User: How can a nanobody grip a surface crowded with acidic and basic side chains, which water already solvates well? The target is a heme NO binding protein from Flavobacteriia.

Target: MKGIVFTEFLQMVEDAHDYELVDQIINDVDPESEGVYTAVGTYSHTEIVALVVAYAQRSEQEVGEVLRKFGHHLLMVFHKSYPEFFEPNPTAFDLFSSIDNYIHIEVAKLYPDAELPRFEINKKTSGEMVMTYTSERKMSDLALGLIEKTLEHYKEDANIQRDFLNEDGSLVRFTITAQ

Starting nanobody: QVQLVESGGGLVQAGDSLRLSCAASGRIDILFAMAWFRQAPGKEREFVAAIELKSNVSYYADSVRGRFTISKDNAKNTVNLRMNSLKSEDTAIYYCAARKKGSYYYLYGPDDYDYWGQGTQVTVSS

Modelled complex:
């Protein structure tokens, strides 16, 4: 897991609260990094999960709720840092269609060790998109947050159906219907 | 605690539509999601649909996808199930269920729900 994920997560916590809560979360986890992250560094996936859990506990939120908010934060970061992912995509559905065949390819060049989810496009029309999320990291709540914020960024109203196709959350179908 | 009261069940013919409602009362602030389950005679209780109370996210069983629509009315603390193109195999007792805030990665099992209504009968004749 690249350090930018950690620094942006902790930045989200500081923005919503203060640096004291950030320090408390780091102390709760007692991470191997000692809470010192660089954007280009590589750190354990279990460490980001532990930070998410610690924040959820102290803020009295569910883990999924925290991941969803983090997805909202990350989309804003991606838009600022990688405007070239957005420029060729005039709609949210166009952006979603480019995830596996463009965006993840570019991310893999920057972060060769990244474990990226798969997004298979099952259906795309002007009014409906069906895509299947596959990941051993089981972070469909983060994916959902990114989807929600993308729709907001493009100012597109939509209903979202999320279907867990297996019990462990590694295979999830999103159906997005324009309103 | 939380009380759930279903309404809208009845006898209809195949191809008809029907609307179920579930009114929630009590500690609604602790709820993450509300759902519909159904149980036909001699079968296990099966998931039908669920909706998150504070978002636009919904969930459907494959057997009802495209025919049933779950919706919410937060002003009345109700969740509705509009059932279109009803089939004889939709005949069941329909139960409203609610889940407290917590782990919510898998909303399809009845064991994941904390509160249950008494059920309303839906019968679809051919």
């Amino acid at each position: 897991m690249k350090g930018i994920v950690f620094t942006e997560f902790l930045q989200m916590v500081e923005d919503a609260h203060d640096y004291e809560l950030v320090d408390q979360i780091i102390n709760d986890v007692d991470p191997e990094s000692e809470g010192v992250y660089t954007a280009v560094g590589t750190y354990s996936h279990t460490e980001i999960v532990a930070l998410v859990v610690a924040y959820a506990q102290r803020s009295e939120q569910e883990v999924g709720e925290v991941l969803r908010k983090f997805g909202h934060h990350l989309l804003m970061v991606f838009h600022k840092s990688y405007p070239e992912f957005f420029e060729p995509n005039p709609t949210a559905f166009d952006l979603f269609s480019s995830i596996d065949n463009y965006i993840h390819i570019e991310v893999a060049k920057l972060y060769p060790d990244a474990e990226l989810p798969r997004f298979e496009i099952n259906k795309k029309t002007s009014g409906e998109m069906v895509m299947t999320y596959t990941s051993e990291r089981k972070m469909s709540d983060l994916a959902l947050g990114l989807i929600e914020k993308t729709l907001e960024h493009y100012k597109e109203d939509a209903n979202i159906q999320r279907d867990f196709l297996n019990e462990d959350g590694s295979l999830v179908r999103f159906t997005i219907t324009a309103q | 605690q939380v009380q759930l009261v279903e309404s809208g069940g009845g006898l209809v013919q195949a191809g008809d539509s029907l609307r179920l409602s579930c009114a929630a009362s009590g500690r609604i602030d602790i709820l993450f999601a509300m759902a519909w389950f159904r149980q036909a005679p001699g079968k296990e209780r099966e998931f039908v649909a669920a909706i998150e109370l504070k978002s636009n996210v919904s969930y459907y069983a494959d057997s009802v996808r495209g025919r049933f629509t779950i919706s919410k009315d937060n002003a009345k603390n109700t969740v509705n199930l509009r059932m279109n193109s009803l089939k004889s195999e939709d005949t069941a007792i329909y139960y409203c269920a609610a889940r407290k805030k917590g782990s919510y990665y898998y909303l399809y099992g009845p064991d994941d729900y904390d509160y249950w209504g008494q059920g309303t009968q839906v019968t679809v004749s051919s």

Reply: It has to replace that water with matching polar partners and close packing. The structures and binding effects here are model predictions, so experiments might show otherwise. Numbering is sequential along each chain, not by an antibody scheme.

User: What does Y108W do in CDR3?

Reply: Predicted affinity falls. The binder's Tyr108 rests against target Phe164, and with tryptophan no reliable pose emerges, perhaps because the larger ring fits poorly. The starting design remains the baseline, which only an improvement replaces.

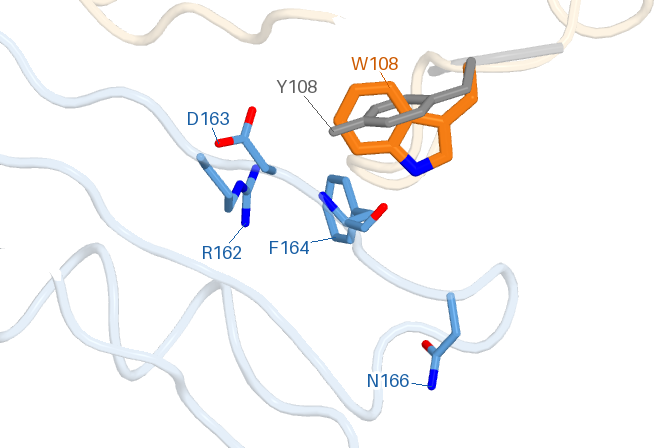
Y108W overlaid on the earlier pose near Arg162 and Phe164, with the old side chain gray, the new orange and target residues blue. Only one of the repeated predictions is pictured each time, with dashes for its possible hydrogen bonds; the discussion ignores those that don't recur across predictions.

User: And Y59D, in CDR2?

Reply: The modelled interface deteriorates sharply. Binder Tyr59 lies against target Arg162 and hydrogen-bonds to it. Aspartate offers a complementary charge, yet gives no dependable pose, suggesting that charge cannot replace the ring's reach and surface.

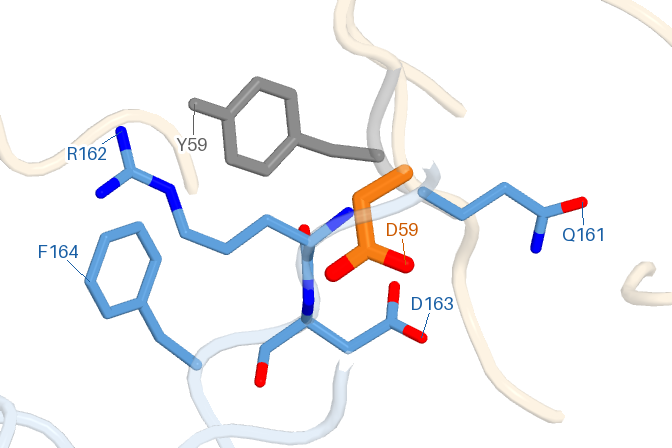
Y59D overlaid on the earlier pose, beside target Arg162 and Asp163.

User: What about S58T/Y104G?

Reply: Predicted affinity rises, making this the baseline. Thr58 keeps the backbone pairing with target Ile160 and Arg162, and its branched side chain may favor a strand shape. Gly104 gives up hydrogen bonds to the backbone of target Gly64 and Glu65, while binder Asn56 loses its backbone bond to Ile160. These contacts don't explain the gain, and neither mutation can be credited alone.

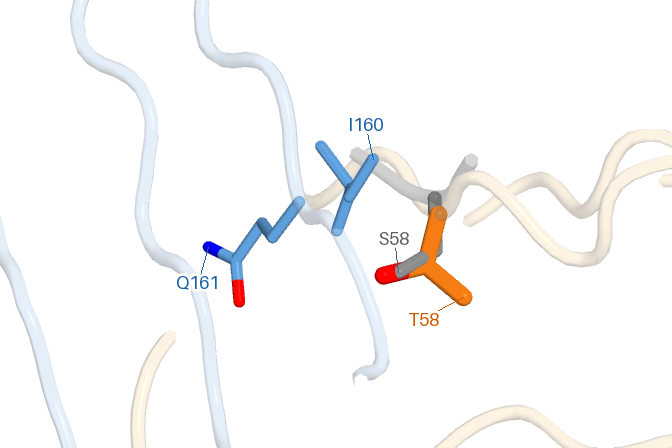
S58T beside target Ile160 and Gln161.

User: How does N56D fare?

Reply: Predicted affinity falls steeply. Asn56 only grazes target Ile160, yet the aspartate variant cannot be placed with confidence. A charge at the strand's edge may be costly, but that light contact explains little.

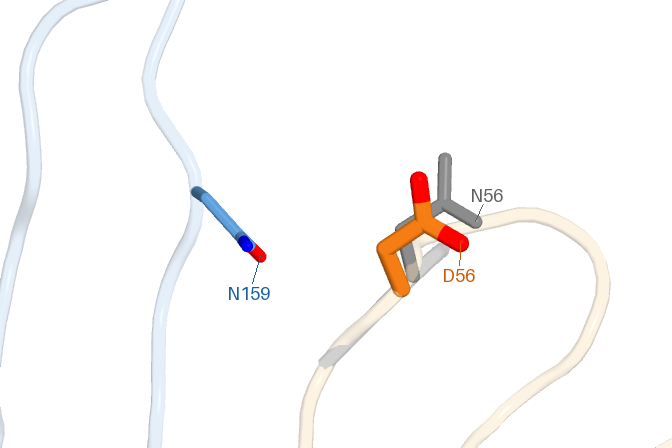
N56D beside target Asn159.

User: What happens with S55G/G102Y/Y105K?

Reply: The modelled interface improves greatly, and all three carry forward. Where Gly102 merely brushes target Glu62, Tyr102 lies against Glu62, Gly64, Glu65, Arg68 and Asp141, hydrogen-bonding to the last. Gly55 loses serine's bond to target Arg68, and position 105 moves from Asp141 to Phe164. The pose shifts, with binder Asn56 gaining hydrogen bonds to target Ala158 and Asn159. The new ring plausibly contributes, though this round doesn't isolate it.

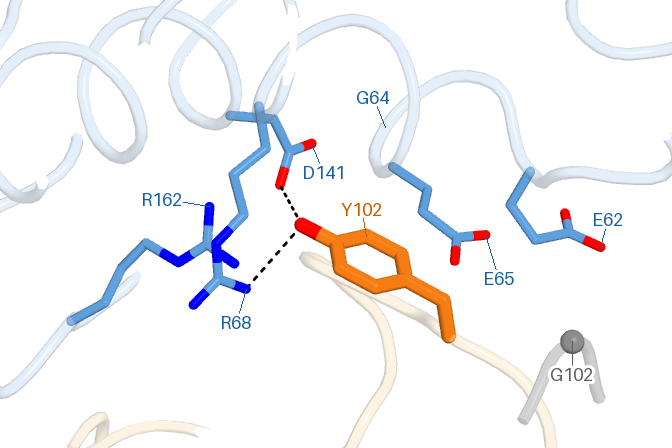
G102Y near target Glu65, Arg68 and Asp141, with the old binder overlaid on the new pose.

User: And Y102I/Y108L?

Reply: A large fall in predicted affinity follows. Ile102 keeps only target Glu62 and Glu65, without the Asp141 bond, and Leu108 loses hold of Phe164. Both aliphatic replacements cover less of the target, so either could be responsible.

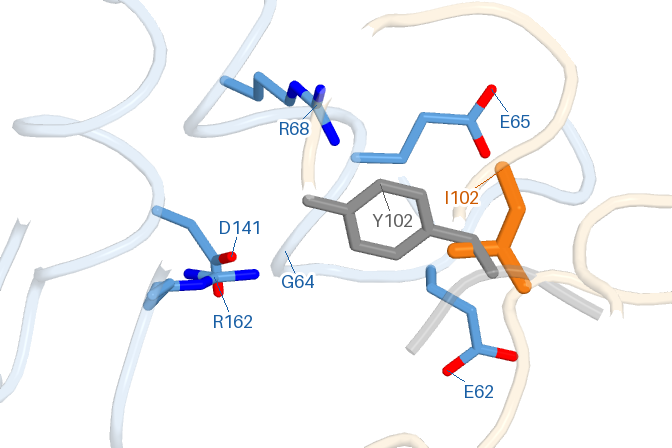
Y102I near target Glu62, Glu65 and Asp141.

User: What does L53M do?

Reply: Predicted affinity is essentially unchanged. Neither side chain at this CDR2 position touches the target consistently, and the baseline keeps leucine.

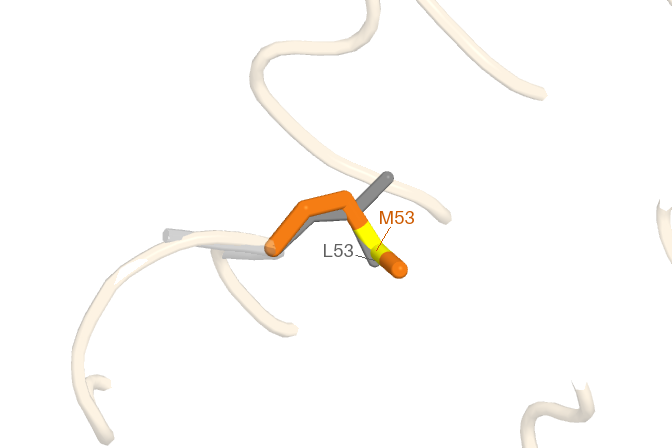
L53M, with no target residue near enough to draw.

User: How about V57I/Y59K/Y108F?

Reply: The modelled interface deteriorates badly, leaving no trustworthy pose. In the baseline, Val57 meets target Ile160, Tyr59 meets Arg162 and Phe164, and Tyr108 also meets Phe164. Lysine might repel that arginine, but the three effects cannot be separated.

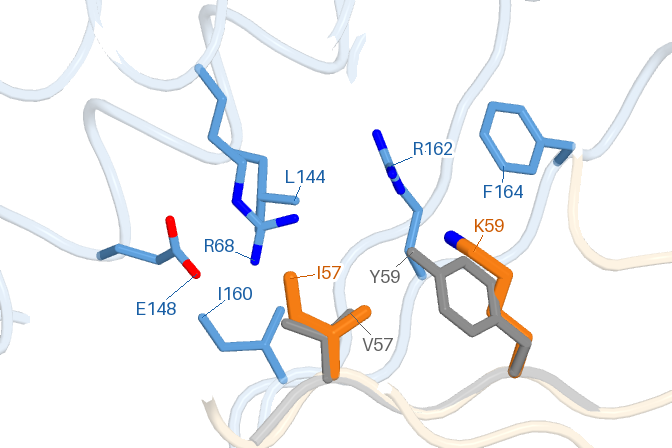
V57I/Y59K overlaid on the earlier pose, near target Ile160, Arg162 and Phe164.

User: And L107I?

Reply: Predicted affinity rises, and Ile107 joins the baseline. Neither residue makes lasting contact with the target, so contacts don't account for this. An effect on the shape of CDR3 is one possibility.

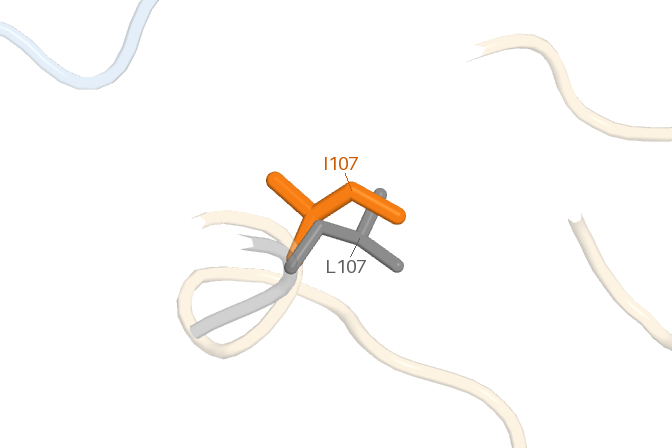
L107I, with no target residue near enough to draw.

User: What comes of T58S/Y102G/K105Y?

Reply: With these reversions, predicted affinity falls sharply. Ser58 keeps the backbone pairing but loses threonine's hydrogen bond to target Asn159, and Gly102 only skims Glu62. Tyr105 bonds to target Asp141 in place of lysine's bond to the Glu167 backbone, which apparently does not make up for the losses.

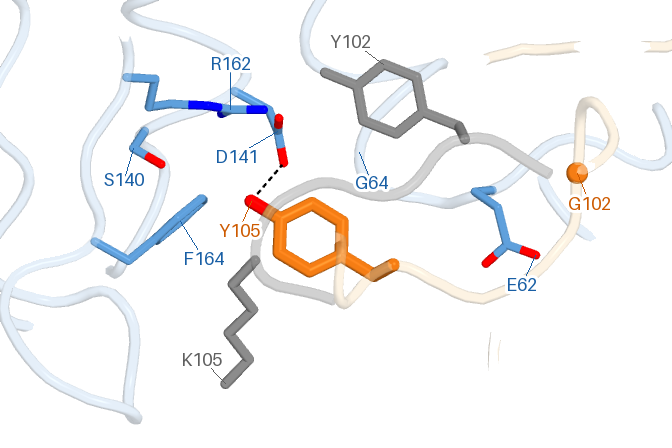
Y102G/K105Y near target Glu62, Asp141 and Phe164, with the old binder overlaid on the new pose.

User: And T58K/Y102L/Y108H?

Reply: The modelled interface deteriorates severely, and no convincing pose remains. The replaced residues hydrogen-bond to target Asn159, Asp141 and the Phe164 backbone, respectively, so several anchors may be disturbed together.

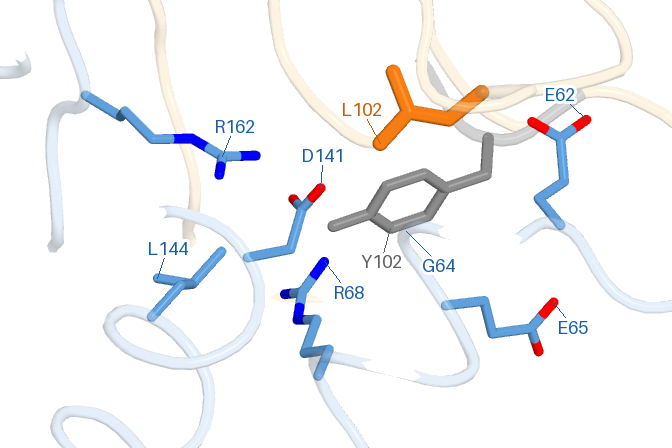
Y102L near target Glu65, Arg68 and Asp141.

User: What does Y59Q give?

Reply: Predicted affinity falls a long way. Glutamine can hydrogen-bond, but here it hardly reaches target Arg162 and Phe164. Binder Lys105 also lets go of Phe164 and Glu167, while Val57 trades target Ile160 for Leu144. The tyrosine seems to support contacts beyond its own.

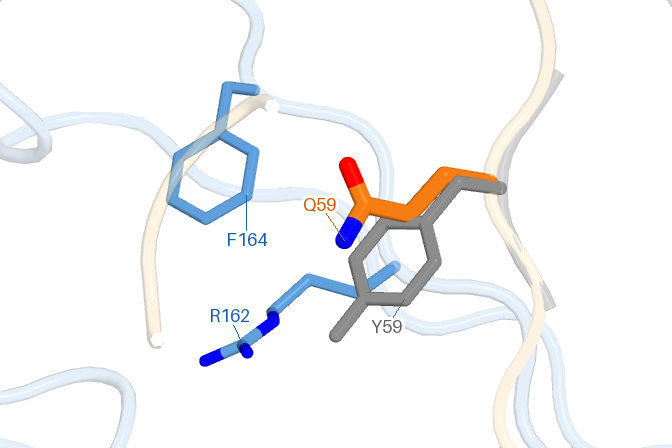
Y59Q beside target Arg162 and Phe164.

User: How about Y59Q/K101H/Y102L?

Reply: The modelled interface deteriorates heavily, with no reliable placement. The tyrosines bonding to target Arg162 and Asp141 are both gone. Lys101 only brushes target Glu62, and the effect of replacing it is unresolved.

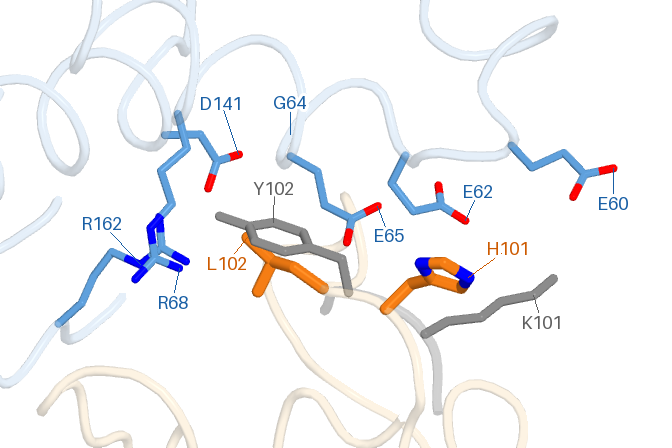
K101H/Y102L near target Glu62, Glu65 and Asp141.

User: And Y102W?

Reply: Predicted affinity falls steeply. Tryptophan still meets target Glu62, Gly64 and Asp141, but loses Glu65, Arg68 and the Asp141 hydrogen bond. Binder Val57 also leaves Ile160. This single mutation suggests that an aromatic ring is not enough without tyrosine's shape or hydroxyl.

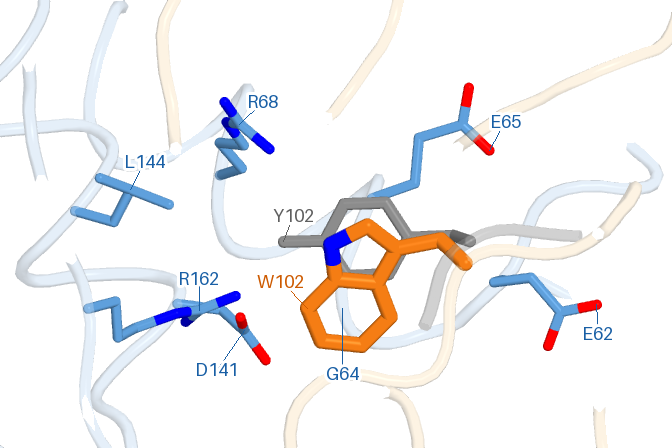
Y102W near target Glu62, Gly64 and Asp141.

User: What happens with Y102K/G104I?

Reply: The modelled interface deteriorates greatly. Lys102 forms a salt bridge with target Glu65 but drops the ring's other contacts. Ile104 presses on target Arg162 and Phe164, which glycine only grazes, while binder Lys105 loses Phe164 and Glu167. An ion pair may be poor compensation for broad packing, though isoleucine could share the blame.

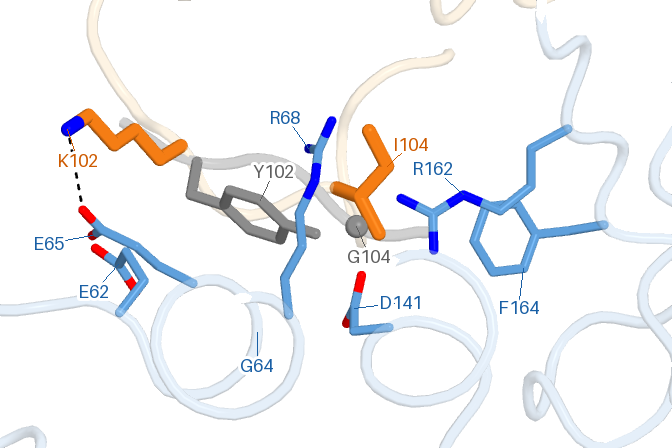
Y102K/G104I near target Glu65, Arg162 and Phe164.

User: And F32Y/Y59I/Y102F?

Reply: Predicted affinity falls far below the baseline, and the pose becomes uncertain. Phe32, in CDR1, scarcely touches target Arg68. The other mutations remove the hydroxyls available to target Arg162 and Asp141, but this round cannot show what either costs.

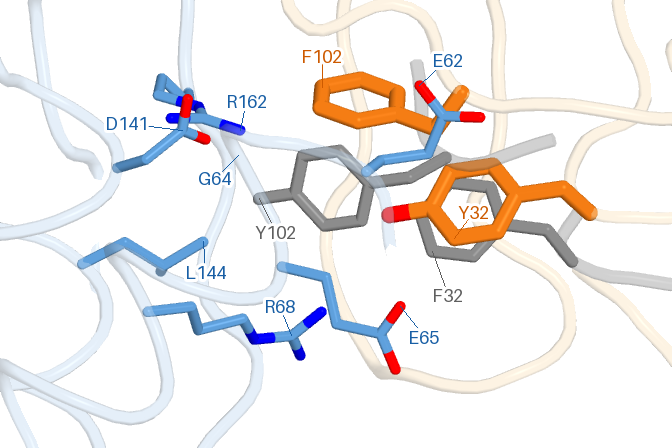
F32Y/Y102F near target Arg68 and Asp141.

User: What about G104Y?

Reply: The modelled interface deteriorates sharply. Gly104 sits lightly against target Asp141, Arg162 and Phe164, and restoring the original tyrosine leaves no credible pose. With binder Tyr102 now present, there may be no room for another ring.

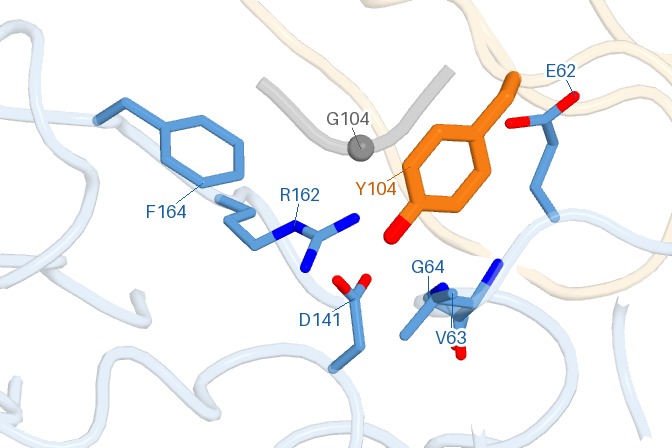
G104Y overlaid on the earlier pose, near target Asp141, Arg162 and Phe164.

User: And Y59R?

Reply: Predicted affinity falls heavily. The binder adopts a different pose, where Arg59 lies against target Phe164 and tyrosine's hold on Arg162 is lost. Repulsion between the arginines may add to the cost of removing the ring.

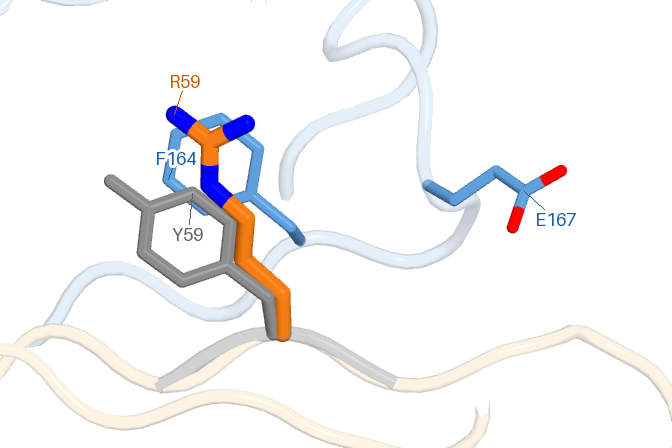
Y59R near target Phe164 and Glu167, with the old binder overlaid on the new pose.

User: Which design comes out best overall?

Reply: It carries S55G/S58T/G102Y/Y104G/Y105K/L107I, with a confidently modelled interface and predicted affinity far above the start.

Final nanobody: QVQLVESGGGLVQAGDSLRLSCAASGRIDILFAMAWFRQAPGKEREFVAAIELKGNVTYYADSVRGRFTISKDNAKNTVNLRMNSLKSEDTAIYYCAARKKYSGKYIYGPDDYDYWGQGTQVTVSS

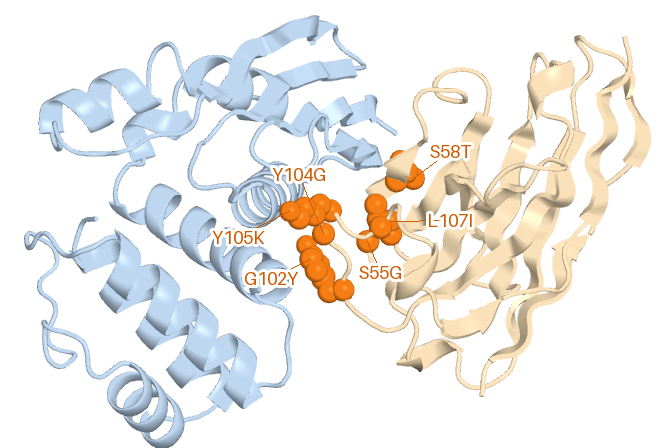
The final complex, with the target pale blue, the binder pale orange and mutated side chains as orange spheres.

User: So what does this target want from a binder?

Reply: The predictions favor a CDR2 whose Asn56 and Thr58 pair backbone to backbone with the target strand at Ile160 and Arg162, with hydrophobic Val57 against Ile160. They also favor tyrosines that combine packing with hydrogen bonding: Tyr59 on target Arg162, Tyr108 on Phe164, and Tyr102 between the Gly64 to Arg68 helical segment and Asp141. Position 104 does best as glycine in this setting. Lys105, reaching target Phe164 and Glu167, is supported only in combination, while Ile107 helps without steady contact.

They disfavor aspartate at 56, glutamine or charged residues at 59, tryptophan at 102 or 108, and bulk at 104. Charged as this site is, no variant that trades one of those three tyrosines for a charged side chain improves the modelled interface.